# An antibody Fv against a Legionellaceae peptidoglycan binding-like domain-containing protein

The surface covered by this antibody Fv consists mainly of β-strands, bordered by a helix and loops, and it mixes charged side chains with hydrophobic patches and exposed backbone. It belongs to a peptidoglycan binding-like domain-containing protein from Legionellaceae.

Target sequence, possibly a single domain of the protein: MGKQYTANAYCNEEKIATKEGDDIDQLYAWMVLQANGNFGDVHGEIIDNTTNKIVRKFQKAYED

Starting Fv: VH: EVQLVESGGGLVQPGGSLRLSCAASGYRFRSYYINWVRQAPGKGLEWVGDISMSSGITNYNQNFKDRFTISRDKSKNTAYLQMNSLRAEDTAVYYCARERGVWGDIFFLAYWGQGTLVTVSS VL: DIQMTQSPSSLSASVGDRVTITCRASESVSYFGKNNLNWFQQKPGKAPKLLIYSASSLQSGVPSRFSGSGSGTDFTLTISSLQPEDFATYYCHQDRGSEQAFGQGTKVEIK

Predicted complex (target, then binder):
Amino acid sequence: MGKQYTANAYCNEEKIATKEGDDIDQLYAWMVLQANGNFGDVHGEIIDNTTNKIVRKFQKAYED
Amino acid sequence: EVQLVESGGGLVQPGGSLRLSCAASGYRFRSYYINWVRQAPGKGLEWVGDISMSSGITNYNQNFKDRFTISRDKSKNTAYLQMNSLRAEDTAVYYCARERGVWGDIFFLAYWGQGTLVTVSS
Amino acid sequence: DIQMTQSPSSLSASVGDRVTITCRASESVSYFGKNNLNWFQQKPGKAPKLLIYSASSLQSGVPSRFSGSGSGTDFTLTISSLQPEDFATYYCHQDRGSEQAFGQGTKVEIK
Repeated sequence: MGKQYTANAYCNEEKIATKEGDDIDQLYAWMVLQANGNFGDVHGEIIDNTTNKIVRKFQKAYED
Repeated sequence: EVQLVESGGGLVQPGGSLRLSCAASGYRFRSYYINWVRQAPGKGLEWVGDISMSSGITNYNQNFKDRFTISRDKSKNTAYLQMNSLRAEDTAVYYCARERGVWGDIFFLAYWGQGTLVTVSS
Repeated sequence: DIQMTQSPSSLSASVGDRVTITCRASESVSYFGKNNLNWFQQKPGKAPKLLIYSASSLQSGVPSRFSGSGSGTDFTLTISSLQPEDFATYYCHQDRGSEQAFGQGTKVEIK
């Protein structure tokens, strides 16, 4: 069995990075780092690999 | 302007199927989550499920997961609700709603369509 | 899944009254330091309108007479001075994790 969670980061609707891990907080911090290096519409999600459900979301919001 | 438009509602017999569409427009729409919420006449709101427009991953209210399927067409910025084995109790207005996120992990249902009526009757 | 229970189911009030509505979750909706609890207003024939997100944050354009409080399992929506346009049905909503749920609603009627 691999890692319990997968984090995927997207910029401008394109997946730019993915990371597996067992610690949601570390994966969330990793997603935030993706936003700091990119100017586009960055967002992400963490998936529980055992349930295939999204368990945490991230958005770098630019002002409306 | 952010707009959500549901379509595909109508009259269907018990045991039938129906597919609803939720078309989103506005230049800030492309990346996030579309939710389906229904409301039977005179009743409260009931969350049906959602879909990530980026990944296509879905989450369901367990009461519906065997009969309802949510999908999306990313190129059309449209989500779908496929409803099978319909029953009289599925009669409701079906809304789609889009989450708006603020910086970080706070998301909420800020944008709603006007709804489409599904009537299941023999 | 997390069940949401509102109290009361309905109430009658006069313009100017202070109104409180409570919402209880069957398990905590607090998660990573945030309260995953939102409040909606709905008028007949209309889609729901977001009032409060994250238990206490006022949505843009919503009058300051609306406020929310609470954490964990117990939450309150308060209308400090009821106005004629506030007669509506109010729903709490939880969005913890992957599954969401609404309370059964509270109908606020004119006395």

Numbering runs sequentially along each chain and follows no antibody scheme. Binder residues carry the prefix VH or VL, and residues without a prefix belong to the target. Each step is compared with the parent sequence, the best design up to that point. All structures are predicted, and every effect comes from comparing computed interfaces rather than from measurement.

## CDR-H2 and CDR-H3 along the target strands

Step 1 is VH S52→Q, at a CDR-H2 serine that hydrogen-bonds to the strand residue E45. What this substitution does, in essence, is reduce predicted binding. The glutamine lies against H43 and the pose shifts. Although new contacts form elsewhere, E45 also loses its hydrogen bonds from VH Y33 and VH S55. The longer side chain probably disturbs the closely spaced hydroxyl groups around this carboxylate.

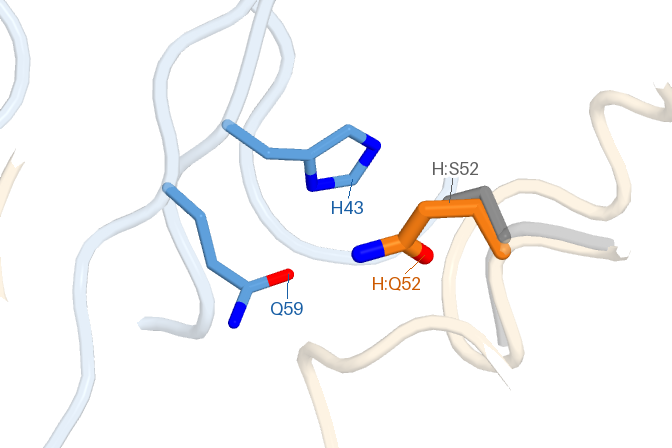
VH S52→Q near H43 and Q59, with the earlier binder overlaid on the new pose, the old side chain in gray, the new one in orange and target residues in blue. Dashes in these pictures mark polar contacts in a single prediction; the description keeps to bonds found in a majority of the models.

Step 2, VH F107→I, replaces a CDR-H3 ring that rests across K57, F58 and Q59. With this substitution, the modelled hold on the target loosens. Isoleucine finds no lasting contact, and although VH I106 now meets K57 and F58, the backbone hydrogen bond from VH G104 to Q59 and the salt bridge from VH E99 to K57 disappear. A broad, flat ring seems to seat the loop on this strand better than an aliphatic group does.

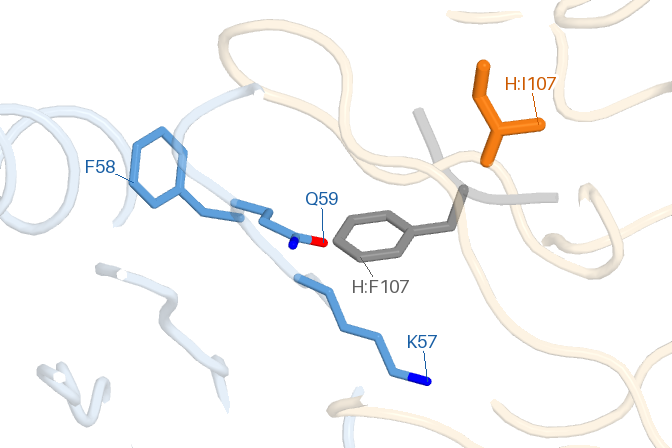
VH F107→I with K57, F58 and Q59.

Step 3 is VH V102→L, where the CDR-H3 valine only grazes Q59 and A61. In summary, the prediction is an improvement, and the leucine enters the parent sequence. It makes just a glancing contact with Q59, so the contacts do not explain the gain.

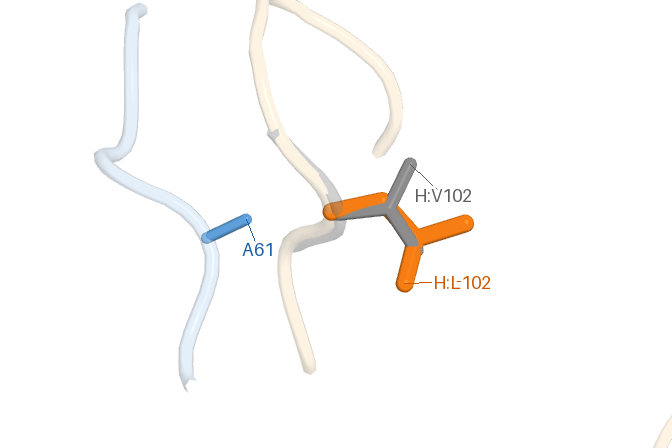
VH V102→L beside A61.

Step 4 combines VH Y33→H + VH D105→E. The CDR-H1 tyrosine hydrogen-bonds to E45 and lies against E45 and K57, while the CDR-H3 aspartate forms a salt bridge with R56 and bonds through its backbone to Y28. Predicted binding deteriorates, and the pair is set aside. The histidine keeps the bond to E45 but no longer nestles against it. The glutamate keeps the salt bridge, touches Y28 and R56, and bonds to the K57 backbone. Poorer coverage of E45 by the smaller ring is one possible cause, but this step alone cannot separate the substitutions.

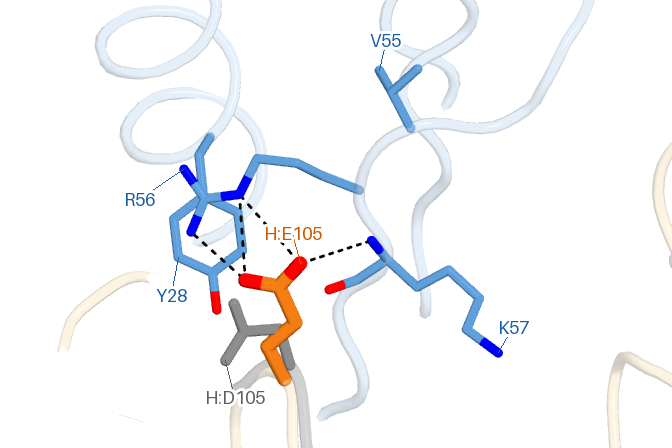
VH D105→E with Y28, V55, R56 and K57.

Step 5, VH G104→Y, alters a CDR-H3 glycine whose backbone pairs with that of Q59. Its net effect is to reduce computed binding. The backbone bond survives and the ring adds contact with F58, so the contacts offer no clear cause. The loop may depend on a conformation that glycine adopts more easily than other residues.

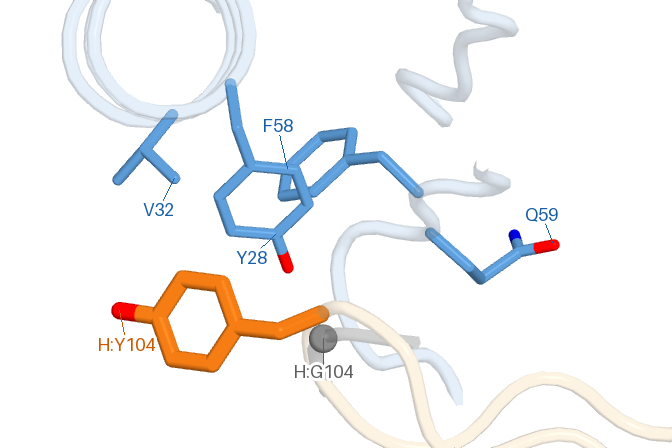
VH G104→Y with Y28, V32, F58 and Q59.

## CDR-H1 and the surrounding loops

Step 6 is VH Y32→I, at a CDR-H1 tyrosine lying against H43 and Q59. With isoleucine here, the predicted hold tightens, and the substitution is carried forward. The new residue has no persistent target contact in this model, and VH R30 loses a salt bridge to D41. The contacts leave the gain unexplained, although a smaller side chain might let the loop settle more comfortably.

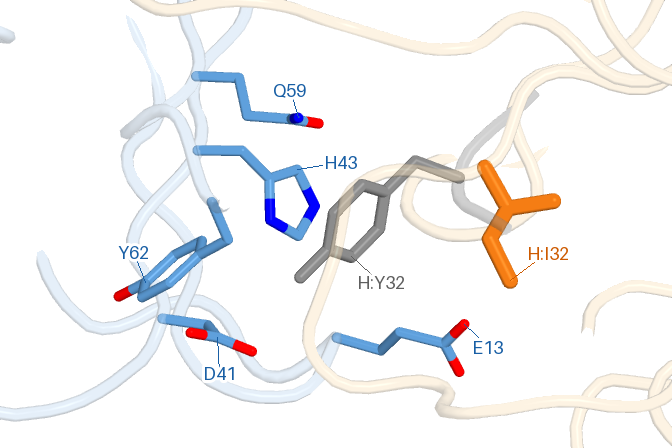
VH Y32→I with E13, D41, H43, Q59 and Y62.

Step 7 combines VH S55→Y + VL F32→W. The CDR-H2 serine hydrogen-bonds to E45, and the CDR-L1 phenylalanine rests against I24 and R56. The computed result is a large setback, and neither substitution is kept. The binder cannot be placed reliably on the target, so new contacts cannot be assigned. Both substitutions add bulk at occupied sites, which makes crowding plausible at either.

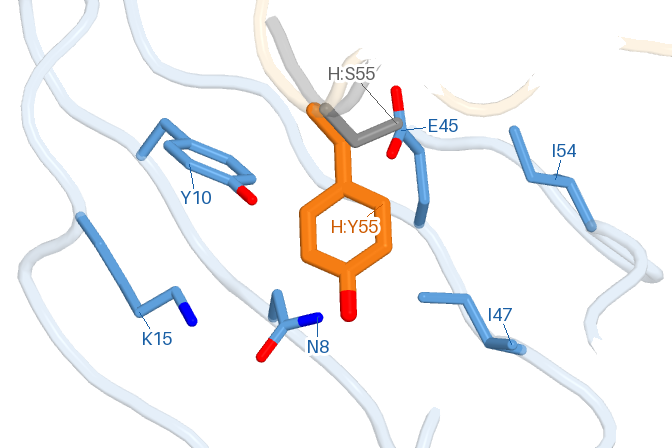
VH S55→Y with N8, Y10, K15, E45, I47 and I54.

Step 8 is VH M53→H + VH F107→M. The original CDR-H2 methionine has no stable partner, whereas the phenylalanine spans K57 to Q59. Modelled binding worsens, and the parent sequence stands. The histidine reaches E13, but VH M107 makes no lasting contact and, despite gains elsewhere, VL Y31 loses its bond to the V55 backbone. The resemblance to step 2 points to loss of the ring, though the histidine may contribute.

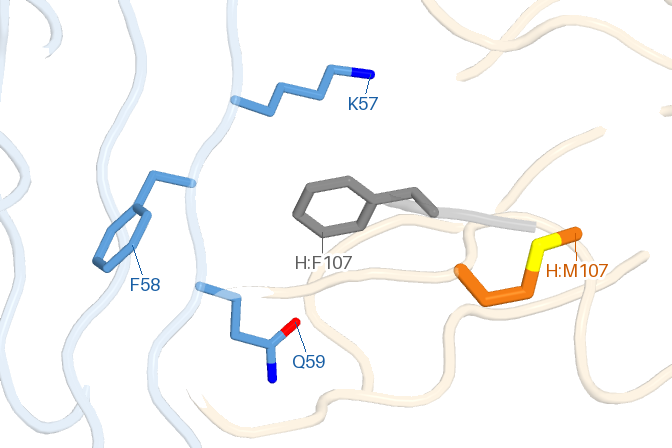
VH F107→M with K57, F58 and Q59.

Step 9 pairs VH S31→L + VH G101→S. In the parent sequence the serine has no consistent target contact, and the glycine just brushes Q59. Together, these substitutions leave predicted binding essentially as it was, and they are not retained. The leucine finds no partner, the new serine settles against Q59, and VH Y33 loses its packing with E45. These small changes may offset one another or simply matter little.

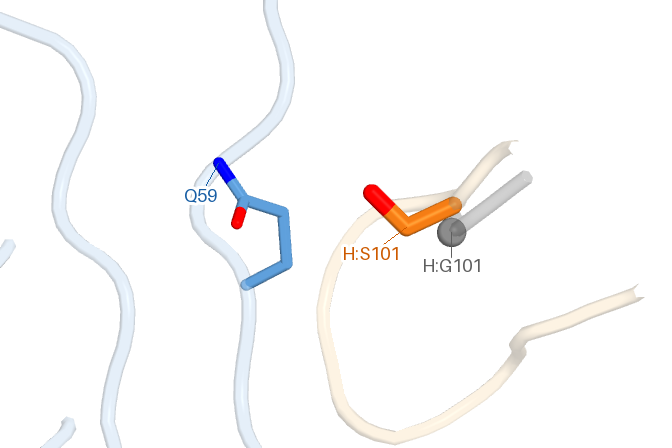
VH G101→S beside Q59.

Step 10, VH R30→S, shortens a CDR-H1 arginine that leans on Y62. With serine here, the expected hold is about the same, and the arginine stays. The serine touches E13 and bonds through its backbone to H43, which suggests that this position can trade one set of contacts for another at little cost.

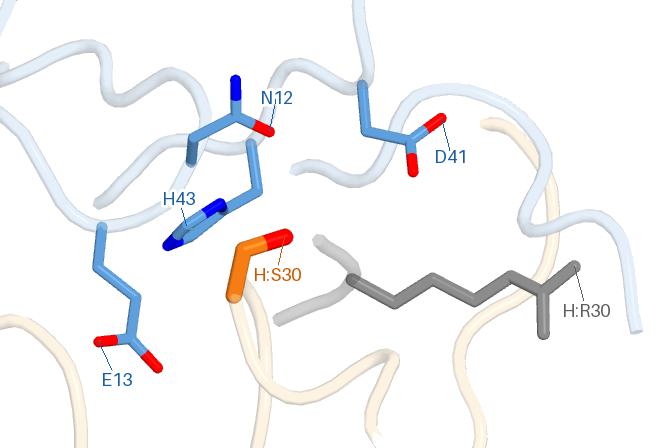
VH R30→S with N12, E13, D41 and H43, the earlier binder overlaid on the new pose.

## The target stretch from I54 to K60 and its flanks

Step 11 combines VH F29→Y + VL G97→P. The CDR-H1 phenylalanine skims D41, and the CDR-L3 glycine has no regular contact with the target. Overall, the prediction is an improvement, and both substitutions join the parent sequence. The tyrosine has no stable partner, but the proline sits against V55 and its neighbour VL S98 gains a hydrogen bond to the I54 backbone. Proline may supply a small hydrophobic surface while stiffening the loop, although this step isolates neither substitution.

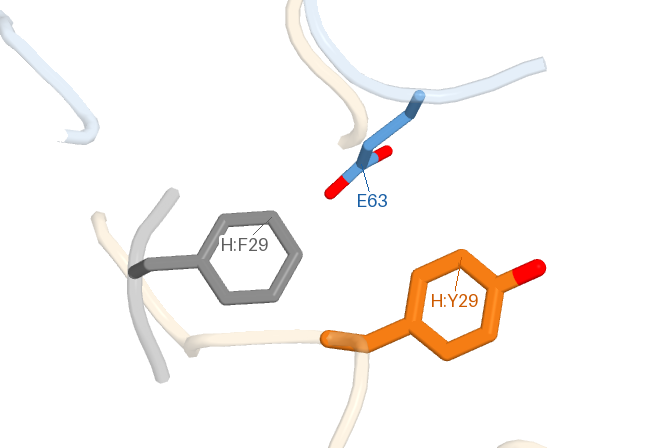
VH F29→Y near E63, the earlier binder overlaid on the new pose.

Step 12 is VH D105→E alone, at the aspartate that forms a salt bridge with R56. Predicted binding improves, and the glutamate is carried forward. It preserves the salt bridge, lies along R56 and K57, and hydrogen-bonds to the K57 backbone. The backbones of VH R100 and VH G101 gain bonds to Q59 and E63, respectively, while VH E99 loses its salt bridge to K57. The extra methylene probably provides useful reach. Because glutamate makes similar contacts in step 4, the loss there more likely reflects VH Y33→H, although the parent sequences differ.

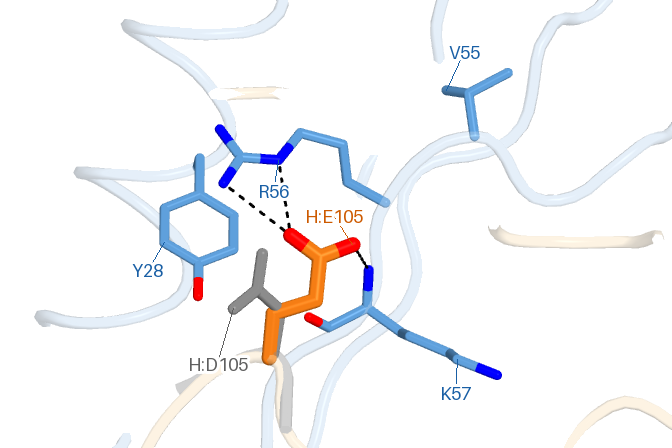
VH D105→E with Y28, V55, R56 and K57.

Step 13, VH W103→V, replaces a CDR-H3 tryptophan in contact with V32, F58 and K60. What it does, in the model, is leave binding much as it was, and the tryptophan remains. Valine no longer reaches V32 but still meets F58 and K60. Elsewhere, VH R28 loses D41 and Y62, and VH Y29 gains E63. A smaller hydrophobic group apparently covers the part of this patch that matters.

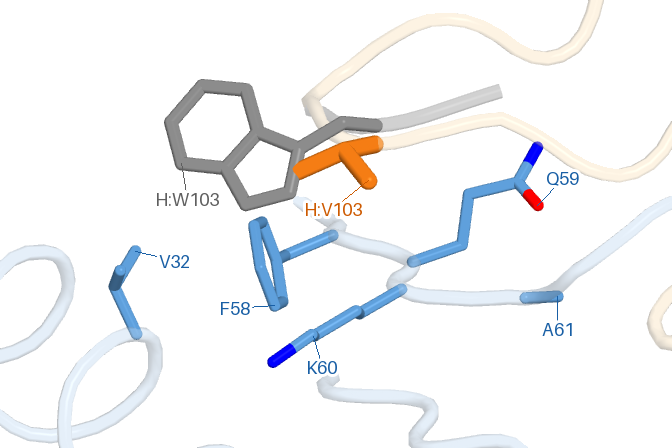
VH W103→V with V32, F58, Q59, K60 and A61.

Step 14 is VL P97→D, at the proline resting on V55. With aspartate here, the predicted hold loosens sharply, and the proline is kept. The aspartate makes no sustained contact, and the heavy-chain contacts rearrange, with VH R28 leaving D41 and Y62 and VH Y33 engaging H43. A carboxylate is probably a poor neighbour for the nonpolar V55, and the loop may also miss the rigidity of proline.

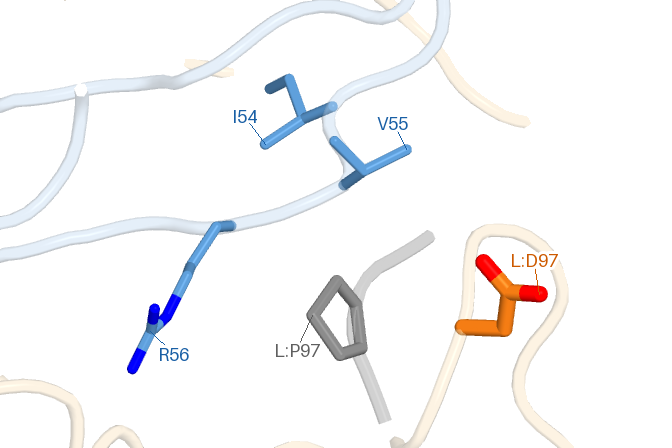
VL P97→D with I54, V55 and R56.

## The polar contacts at E45 and Q59

Step 15 combines VH I32→H + VH Y33→E. In the current parent sequence the isoleucine touches H43 and Q59, and the tyrosine bonds to E45 while lying against E45, I54 and K57. The predicted result is a large setback, and the pair is discarded. The histidine hydrogen-bonds to D41, H43 and Q59, and the glutamate forms a salt bridge with K57 but sits close to the negatively charged E45. Repulsion and loss of the tyrosine contacts plausibly outweigh the new bonds, although the histidine's share is unknown.

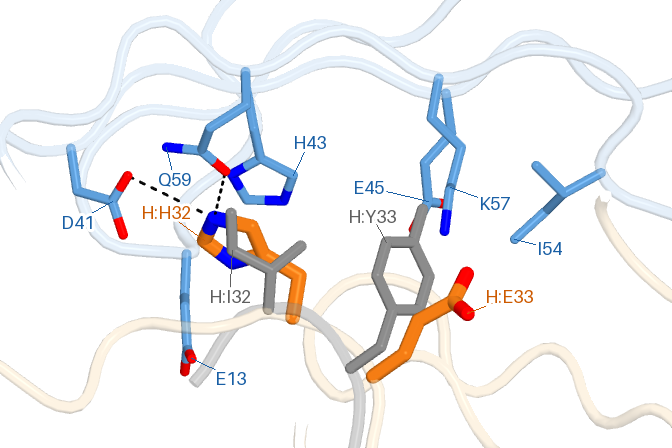
VH I32→H + VH Y33→E with E13, D41, H43, E45, I54, K57 and Q59.

Step 16 is VH S52→Q + VH G104→I, at the serine bonded to E45 and the glycine paired with the Q59 backbone. Computed binding deteriorates greatly, and the parent sequence is unchanged. Both new residues keep those bonds, yet VH Y33 and VH S55 lose theirs to E45, as in step 1. Disruption around E45 and strain from replacing the glycine may both contribute, in line with steps 1 and 5.

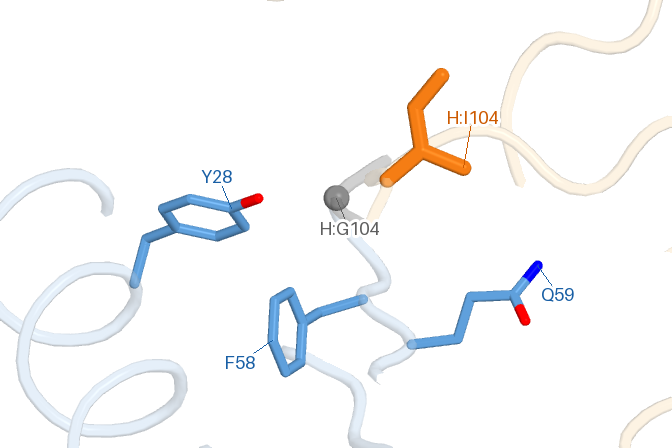
VH G104→I with Y28, F58 and Q59.

## The interface as a whole

The best design overall comes from step 12 and carries VH F29→Y + VH Y32→I + VH V102→L + VH D105→E + VL G97→P. Its predicted binding is far better than that of the starting Fv, and its interface is modelled with confidence.

Final Fv: VH: EVQLVESGGGLVQPGGSLRLSCAASGYRYRSIYINWVRQAPGKGLEWVGDISMSSGITNYNQNFKDRFTISRDKSKNTAYLQMNSLRAEDTAVYYCARERGLWGEIFFLAYWGQGTLVTVSS VL: DIQMTQSPSSLSASVGDRVTITCRASESVSYFGKNNLNWFQQKPGKAPKLLIYSASSLQSGVPSRFSGSGSGTDFTLTISSLQPEDFATYYCHQDRPSEQAFGQGTKVEIK

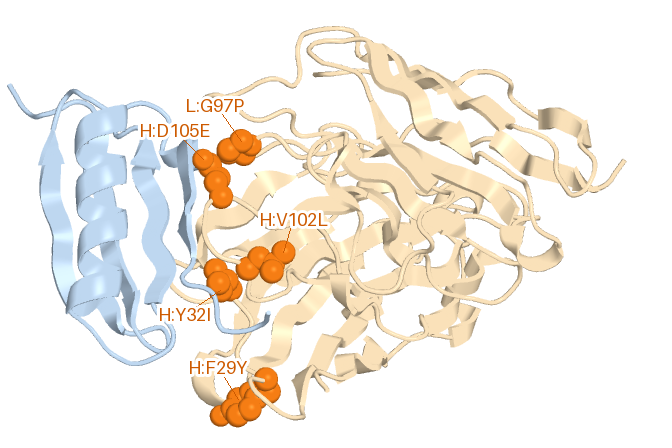
The whole final complex, with the target in pale blue, the binder in pale orange and side chains that differ from the start as orange spheres.

The predictions favor a binder that surrounds E45 with neutral hydrogen-bond donors, namely tyrosine at VH 33 and small serines at VH 52 and VH 55. Along the strand from I54 to Q59, they favor an aromatic ring at VH 107, glycine at VH 104, a glutamate at VH 105 that reaches both R56 and the K57 backbone, and proline at VL 97 against V55. Isoleucine at VH 32 and leucine at VH 102 are also preferred, for less evident reasons, while VH 30 tolerates serine and VH 103 a smaller hydrophobic residue.

The predictions argue against bulk or negative charge beside E45, aliphatic replacements at VH 107, large side chains at VH 104 and an acidic residue next to V55, although some of this evidence comes from paired substitutions. Added contacts do not by themselves improve predicted binding, particularly when they come at the expense of the network around E45 or the fit of CDR-H3 along the strand.